Student: The target is a helix-turn-helix transcriptional regulator from Pseudomonadota.

Target sequence: MQAQRVVAHNLRKLRVKRGISQEALAVDADIDRTYVSRLERGLENPTVAVLERLAGALSAQITDFFVRPRSGEKFPEPLRGGRKPSR

Starting nanobody, numbered sequentially along the chain: QVQLVESGGGLVQTGDSLRLSCAASGRTGSIPVMGWFRQAPGKERELVAAINSRGNVTYYADFAKGRFTISRDNAKNMLYLRMSSLKPEDTAVYYCAASTRGFLLLSREGSVYWGQGTQVTVSS

Computed backbone of the complex, before any changes:
């Protein structure tokens, strides 16, 4: 689903920009750590309530999850096989 | 409103264990996130550990990993912190905290309820 990929893209972008681990986000959003990972990979169709909790934890608006990337912009890829932790 | 009362602090020696308790009362239904913070003299308050409503998702500050265990008993509206292998650096006032909006670690200041604090002093 395109909407799920847009949400996944924006969630990862917001979280990484703020330097927040998936574990800390999981506690504040009351979600399993693996579910946060699956959300960022576009593998989940989250409820509005889940999105509201995520936005609150990130000090963002729920609408920030639906900001479409610019035309031709590639969605961020999930972490795959490589070990390149970002600071 | 949520009211939080800590207990279990005291004077102990390096290497000792303590268990802190926090009793929650008032509007205490399912509190989404609770946690422990501490503040040493002259320092800013810092997160120690946090736990979600069901007690199955936890977060620990680096200094607490392997030494401290957070838990909660929702039937009794209690939050616990078991501290082991205590060091003088752990000397601080420990505060119980709760967020009814579910944002304790990452949200800005807001709807967070604080207890009065309990002093833990670790002597060498």
């Amino acid at each position: 689903m395109q909407a799920q990929r847009v949400v996944a893209h924006n969630l990862r972008k917001l979280r990484v920009k703020r330097g927040i681990s998936q574990e800390a986000l999981a506690v504040d959003a009351d979600i399993d750590r693996t579910y946060v990972s699956r959300l960022e990979r576009g593998l989940e169709n989250p409820t509005v309530a889940v999105l509201e909790r995520l936005a609150g934890a990130l000090s963002a608006q729920i609408t920030d999850f639906f900001v479409r990337p610019r035309s031709g912009e590639k969605f961020p890829e999930p972490l795959r096989g490589g070990r390149k932790p970002s600071r | 409103q949520v009211q939080l009362v800590e207990s279990g602090g005291g004077l102990v020696q390096t290497g000792d264990s303590l268990r802190l308790s926090c009793a929650a009362s008032g509007r205490t239904g399912s509190i989404p996130v609770m946690g422990w913070f501490r503040q040493a003299p002259g320092k800013e308050r810092e997160l120690v550990a946090a736990i979600n409503s069901r007690g199955n998702v936890t977060y620990y500050a680096d200094f607490a990993k392997g030494r401290f265990t957070i838990s909660r008993d929702n039937a009794k509206n209690m939050l616990y912190l078991r501290m082991s292998s205590l060091k003088p650096e752990d000397t601080a006032v420990y505060y119980c905290a709760a967020s009814t909006r579910g944002f304790l670690l990452l949200s800005r200041e807001g709807s967070v309820y604080w207890g009065q604090g309990t002093q833990v002093t670790v002597s060498s």

Tutor: Every structure and outcome here is computed, and none is measured.

Student: Does Val33Phe + Arg108Asn in the binder sacrifice binding strength?

Tutor: Yes, predicted strength falls. CDR1 gains an aromatic ring and CDR3 loses a positive charge, but neither this candidate nor the starting design has a reliable placement on the target, so contacts cannot explain it.

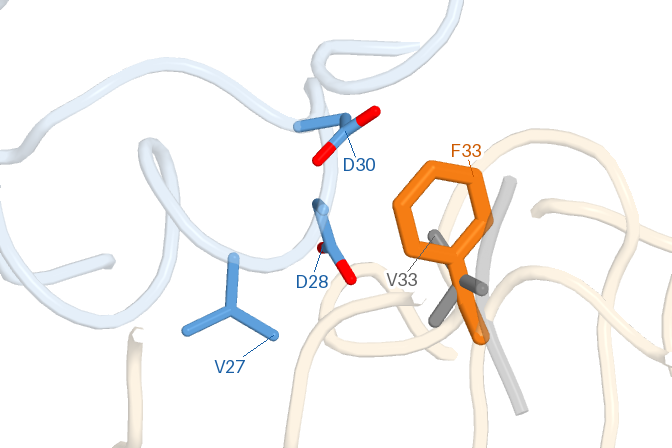
Val33Phe near target Val27, Asp28 and Asp30, with the old side chain gray, the new one orange and target residues blue. Throughout, dashed lines are the polar contacts of just the one model drawn; the text counts only contacts that most of the models share.

Student: Claim: Gly102Val + Arg108Trp makes a better binder than the starting design. Agree or disagree?

Tutor: Disagree; it is predicted to bind worse. Both mutations make CDR3 more hydrophobic, and how it meets the target remains uncertain.

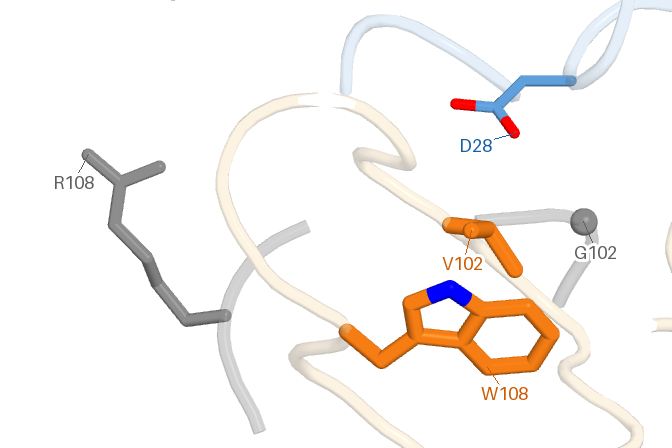
Gly102Val + Arg108Trp with target Asp28, the old binder overlaid on the new pose.

Student: Is Val33Arg + Ala50Tyr likely to hurt the interaction?

Tutor: Yes, it is expected to hurt. Larger side chains enter CDR1 and CDR2, with no trustworthy contacts to show why they fare badly.

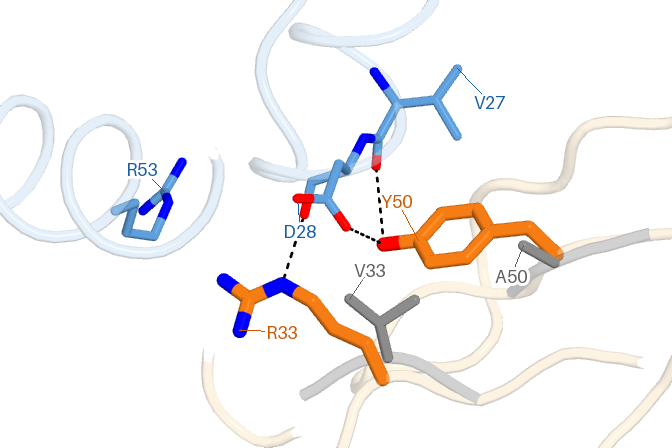
Val33Arg + Ala50Tyr with target Val27, Asp28 and Arg53, the old binder overlaid on the new pose.

Student: Does Tyr59Lys cost binding strength?

Tutor: No, predicted strength is about the same. Trading this CDR2 ring for a flexible, positive side chain leaves the placement unresolved, and the starting design stays.

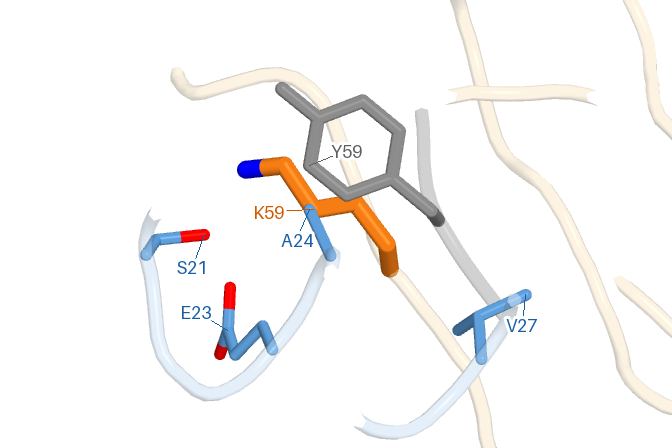
Tyr59Lys near target Ser21, Glu23, Ala24 and Val27.

Student: Claim: Asn52Glu + Gly102Pro + Leu105Met binds better. Agree or disagree?

Tutor: Disagree; modelled binding is worse. CDR2 gains a negative charge, while CDR3 gains a rigid proline and a flexible methionine. Again, the structure is too uncertain to supply a reason.

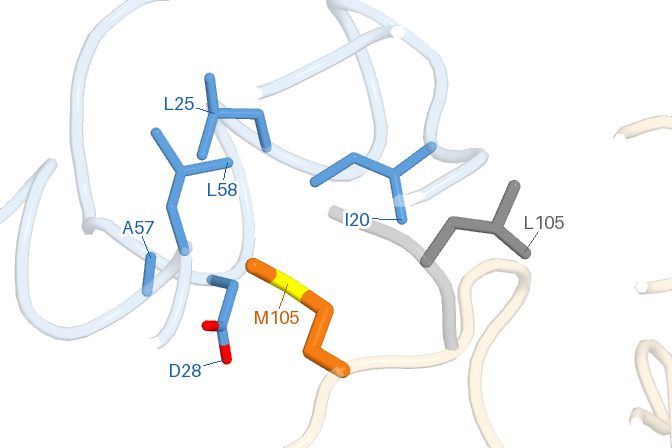
Leu105Met with target Ile20, Leu25, Asp28 and Leu58, the old binder overlaid on the new pose.

Student: Would Val57Gly + Leu105Phe hurt the interaction?

Tutor: No, it is predicted to help, and the binder now has a credible placement. In CDR3, Phe105 rests against target Ile20 and Ala24 and makes a backbone hydrogen bond to target Asp28. In CDR2, Gly57 only grazes target Val27, Ile31 and Arg33. The ring plausibly suits that nonpolar patch, though either mutation could be responsible. This becomes the best design so far.

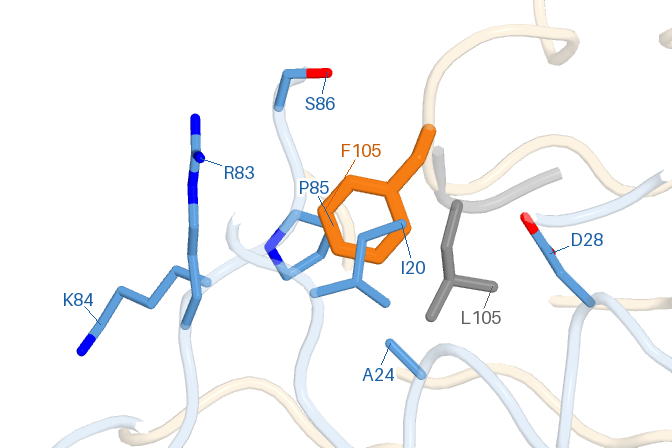
Leu105Phe with target Ile20, Ala24 and Asp28, the old binder overlaid on the new pose.

Student: Does adding Ala50Gly + Gly102Lys + Arg108Trp sacrifice strength?

Tutor: Yes, computed strength drops. Beforehand, binder Ala50 brushes target Val27, binder Gly102 brushes target Asp28, and Arg108 has no lasting partner. Afterwards the whole placement is uncertain, so no single mutation can be blamed.

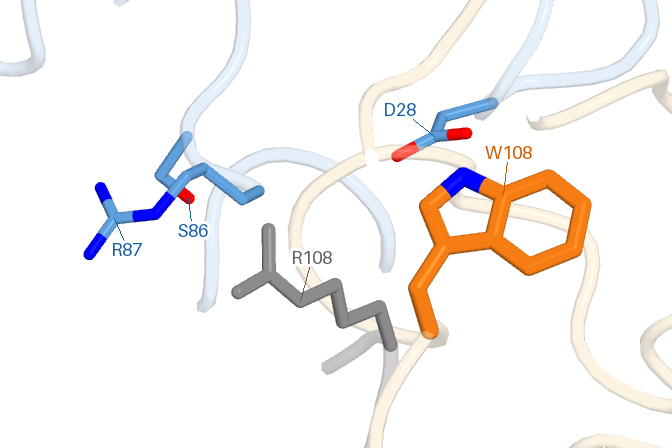
Arg108Trp with target Asp28, Ser86 and Arg87, the candidate overlaid on the earlier design's pose.

Student: Claim: Thr58Glu improves on the best design so far. Agree or disagree?

Tutor: Agree, it is predicted to bind better, and it is kept. In CDR2, Thr58 lightly touches target Glu23, Val27 and Arg33, while Glu58 grazes only the first two. Binder Asn52 now settles against target Val27, so the benefit may be indirect.

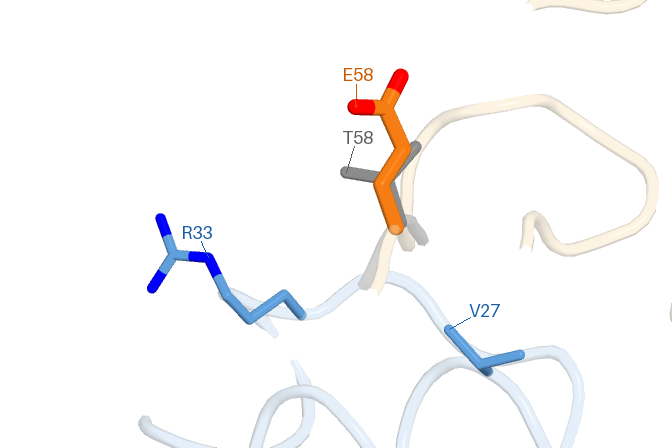
Thr58Glu near target Val27 and Arg33.

Student: Is Ile51Thr + Leu104Phe + Ser107Lys likely to hurt?

Tutor: No, it is expected to help, and all three carry forward. Binder Phe104, like the leucine, lies against target Ala24, Val27 and Asp28, with a backbone hydrogen bond to Asp28. Binder residue 51 still skims target Val27, and 107 still has no steady partner. Binder Phe105 trades packing against target Asp28 for target Ser59. The larger ring at 104 may cover the helix better, but this candidate does not isolate it.

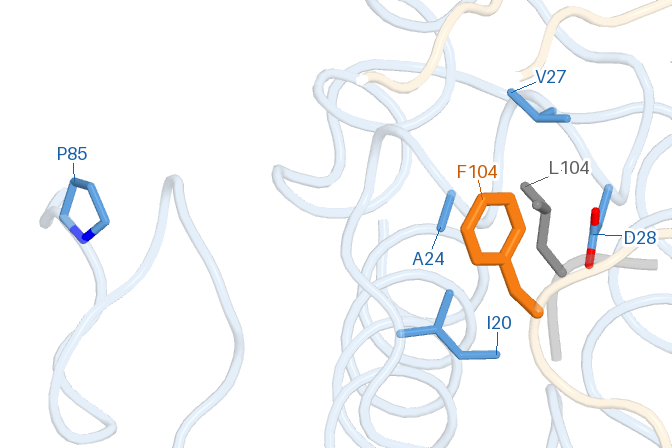
Leu104Phe near target Ile20, Ala24, Val27 and Asp28.

Student: Does Phe104Leu + Lys107Ser give up strength?

Tutor: Yes, predicted binding weakens, so neither reversal is kept. Both positions keep their contact patterns, and binder Phe105 even gains a backbone hydrogen bond to target Asp28. The contacts do not explain the loss.

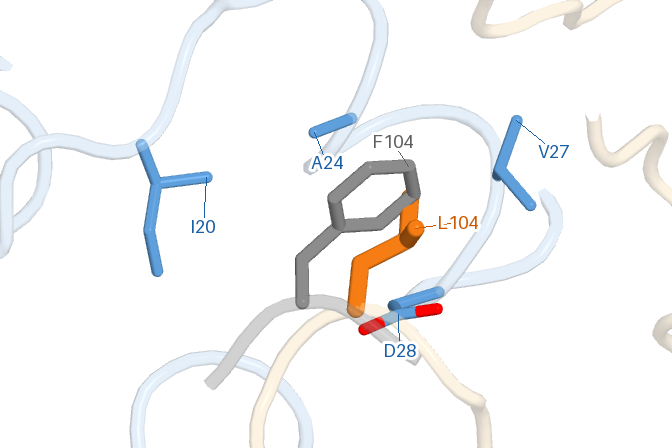
Phe104Leu near target Ile20, Ala24, Val27 and Asp28.

Student: Claim: Phe104Leu alone gives a better binder. Agree or disagree?

Tutor: Disagree; it is predicted to bind far worse. Leucine keeps the backbone hydrogen bond to target Asp28 but loses the ring's packing against Ala24, Val27 and Asp28. Binder Arg54 also approaches the like-charged target Arg53, while binder Phe105 gains a backbone bond to Asp28. Phe104 matters in this design, perhaps by steadying the loop, and it stays.

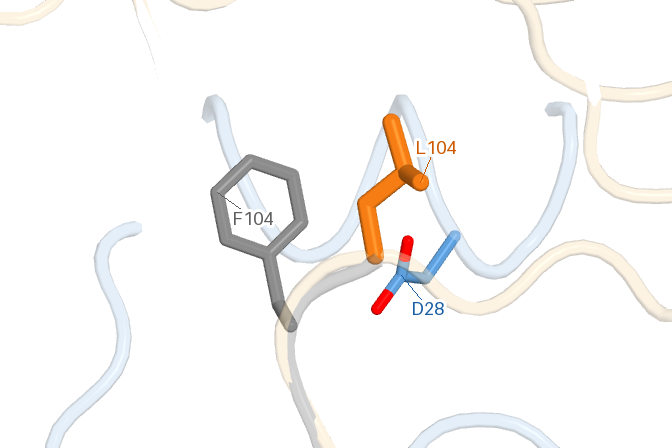
Phe104Leu with target Asp28, the old binder overlaid on the new pose.

Student: Will Glu58Ala + Lys107Ser harm the interaction?

Tutor: No, it is predicted to help, giving a new best design so far. Where Glu58 only grazes target Glu23 and Val27, Ala58 makes a backbone hydrogen bond to Glu23. Binder residue 107 remains without a steady contact.

The binder also shifts: its Arg54 forms a salt bridge with target Asp32, and its Tyr59 packs against target Val27 and hydrogen-bonds to Asp28. Binder Asn52 lets go of target Asp30 and Ile31, and binder Asn56 leaves target Asp32. The new arrangement may suit this acidic surface better. Charge relief alone is a doubtful explanation, since glutamate outperforms threonine at 58, and two mutations are involved.

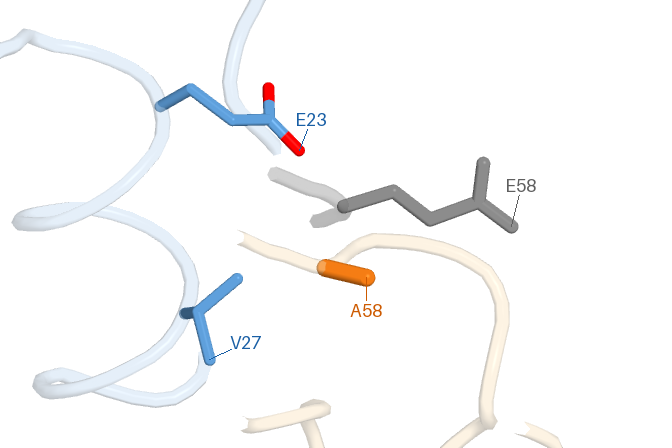
Glu58Ala near target Glu23 and Val27.

Student: Does Phe104Leu sacrifice strength in this design?

Tutor: No, predicted strength is about preserved. After the shift, Phe104 lies against target Gly19 and Ile20. Leucine instead meets Ile20, Ala24 and Asp28, keeping the backbone bond to Asp28. Either hydrophobic side chain seems to serve here, so a mutation's effect can depend on the pose. Phe104 is retained.

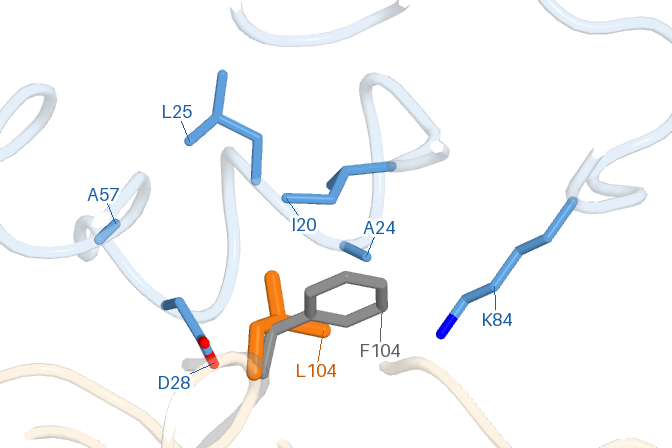
Phe104Leu with target Ile20, Ala24 and Asp28, the old binder overlaid on the new pose.

Student: Claim: Gly57Tyr + Arg101Asn binds better. Agree or disagree?

Tutor: Disagree; computed binding is far worse. Gly57 skims target Glu23 and Val27, whereas Tyr57 presses against target Asp32. In CDR3, Asn101 loses the arginine's contact with target Gly56. The binder moves, breaking its Arg54 salt bridge, its Tyr59 bond to target Asp28 and its Pro32 packing against target Asp30. New contacts, from binder Asn52 to Asp30 and Tyr59 to Glu23, apparently do not compensate. Bulk at 57 may force the move.

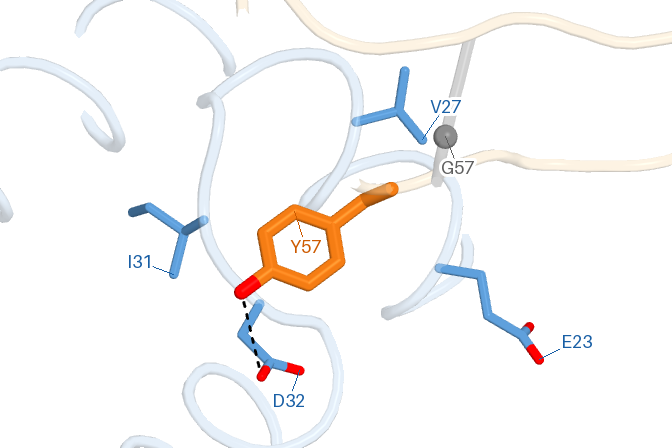
Gly57Tyr near target Glu23, Val27, Ile31 and Asp32.

Student: Is Ile31Leu + Thr51Ile + Phe104Leu likely to hurt?

Tutor: Yes, it is expected to. Binder residue 31, in CDR1, has no steady contact either way, and residue 51 still just brushes target Val27. Leu104 again exchanges target Gly19 for Ala24 and Asp28. Since that mutation alone is about neutral, suspicion falls on the other two or on the combination, though the contacts show no cause.

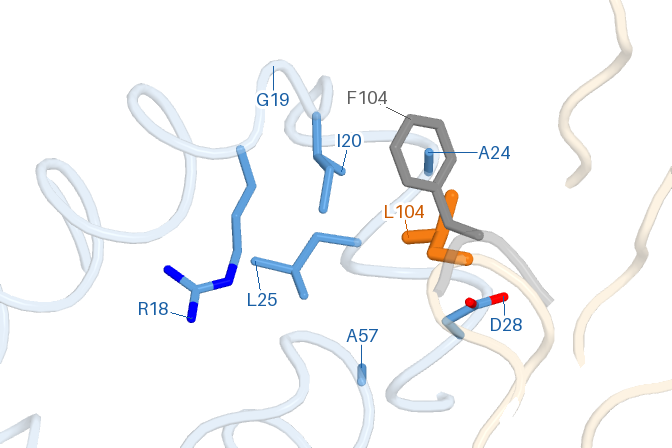
Phe104Leu near target Gly19, Ile20, Ala24 and Asp28.

Student: Does Tyr59Met sacrifice binding strength?

Tutor: Yes, the predicted loss is large. Tyr59 covers target Ala24, Val27 and Asp28 and hydrogen-bonds to Asp28, while methionine only packs against Glu23 and Ala24. The binder shifts, losing its Arg54 salt bridge and the packing of its Asn52 and Phe104 against target Val27 and Gly19. Its Asn52 and Asn56 bond instead to target Ile31 and Asp32. Tyrosine's ring and hydroxyl probably anchor this particular pose; Tyr59Lys is neutral in a design with no settled pose to lose.

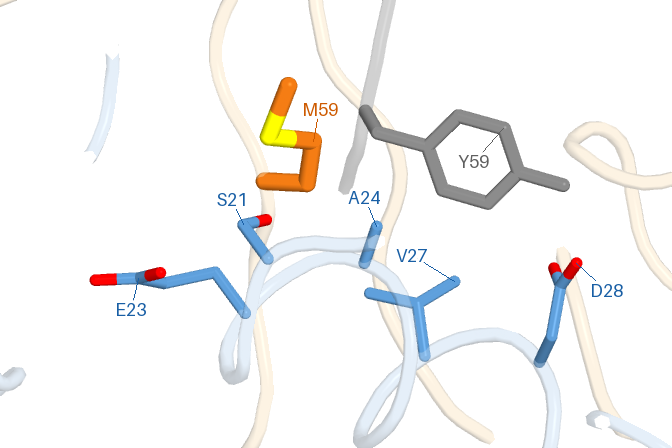
Tyr59Met near target Glu23, Ala24, Val27 and Asp28.

Student: Claim: Arg101Ser beats the best design so far. Agree or disagree?

Tutor: Disagree; they are predicted to be about equal, and Arg101 stays. Arginine leans on target Gly56, whereas serine only grazes target Asp28, Gly56 and Ala57. That packing seems dispensable, which points toward Gly57Tyr in the earlier pair, although Arg101Asn is not tested alone.

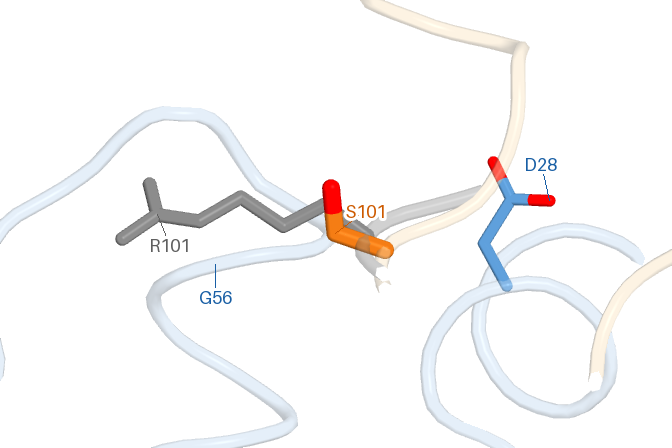
Arg101Ser near target Asp28 and Gly56.

Student: Would Pro32Tyr + Ser53Arg hurt the interaction?

Tutor: Yes, modelled binding suffers. Binder Pro32 sits against target Asp30, but tyrosine makes only glancing contacts there. Binder Ser53 hydrogen-bonds to Asp30 through both backbone and side chain, while arginine merely packs against it. Binder Asn52 and Arg54 gain bonds to Asp30, yet binder Val33 and Tyr59 lose their packing against target Val27, and Val33 also leaves Asp28. Compact residues seem to fit this loop better, even against a complementary charge.

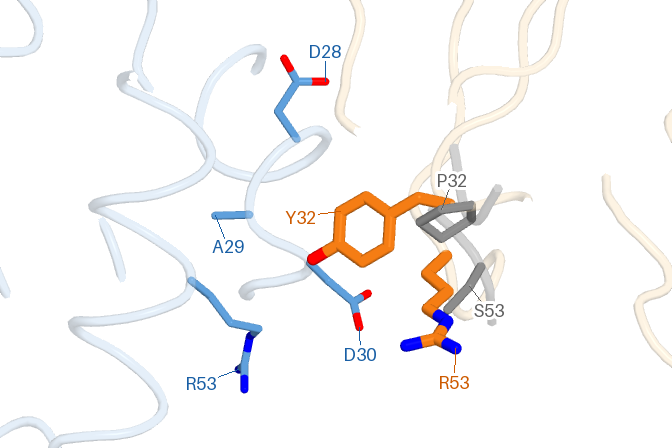
Pro32Tyr + Ser53Arg with target Asp28, Ala29, Asp30 and Arg53, the old binder overlaid on the new pose.

Student: Does Arg54Lys + Phe103Tyr cost strength?

Tutor: Yes, predicted strength falls. Lys54 loses the salt bridge to target Asp32, and Tyr103 loses the backbone bond to target Asp28. As the pose changes, binder Phe104 leaves target Gly19 and Ile20, and Phe105 leaves target Arg18 while gaining a backbone bond to Asp28. Binder Leu106 picks up target Ile20 and Ala24. Arginine's broad charged tip may hold aspartate better than lysine's, but either mutation could cause the loss.

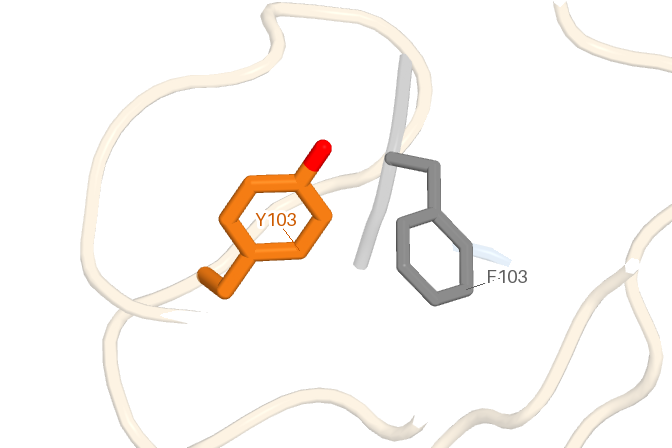
Phe103Tyr, the old binder overlaid on the new pose, with no target residue close enough to draw.

Student: Which design is best overall?

Tutor: The one carrying Ile51Thr + Val57Gly + Thr58Ala + Leu104Phe + Leu105Phe. It is predicted to bind far better than the start, with a confidently modelled interface.

Its sequence: QVQLVESGGGLVQTGDSLRLSCAASGRTGSIPVMGWFRQAPGKERELVAATNSRGNGAYYADFAKGRFTISRDNAKNMLYLRMSSLKPEDTAVYYCAASTRGFFFLSREGSVYWGQGTQVTVSS

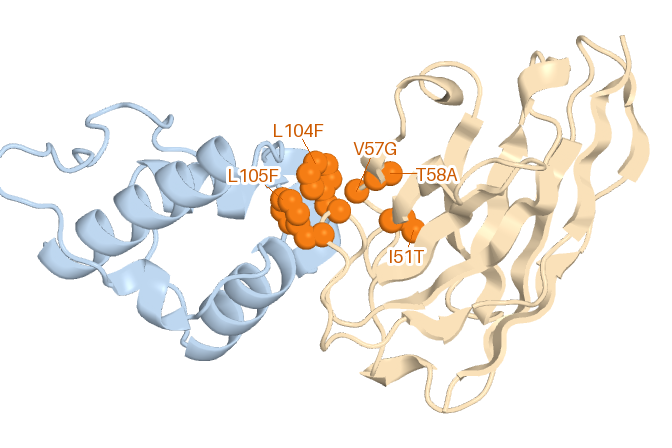
The final complex, with the target pale blue, the binder pale orange and side chains that differ from the start as orange spheres.

Student: What does this target want from a binder?

Tutor: The predictions favor hydrophobic cover around target Ile20, Ala24 and Val27, with polar partners for the neighboring acids. In CDR3, that means Phe105 against target Arg18, Ile20, Leu58 and Ser59, and backbone hydrogen bonds from binder 103 and 104 to target Asp28. Phenylalanine is the safer choice at 104, since leucine matches it only in the final pose.

In CDR2, they favor Tyr59 across the target helix, bonded to Asp28, with Ser53 bonded to target Asp30 and Arg54 paired with target Asp32. Small Gly57 and Ala58 accompany them, the latter bonding to target Glu23 through its backbone. Binder Pro32, Val33 and Asn52 add packing around target Val27, Asp28 and Asp30, while binder 101 tolerates serine.

They disfavor methionine at binder 59 and, on evidence from combined mutations, bulky residues at 32, 53 and 57. Even conservative swaps at 54 and 103 are best avoided together, as they move the binder off its predicted contacts.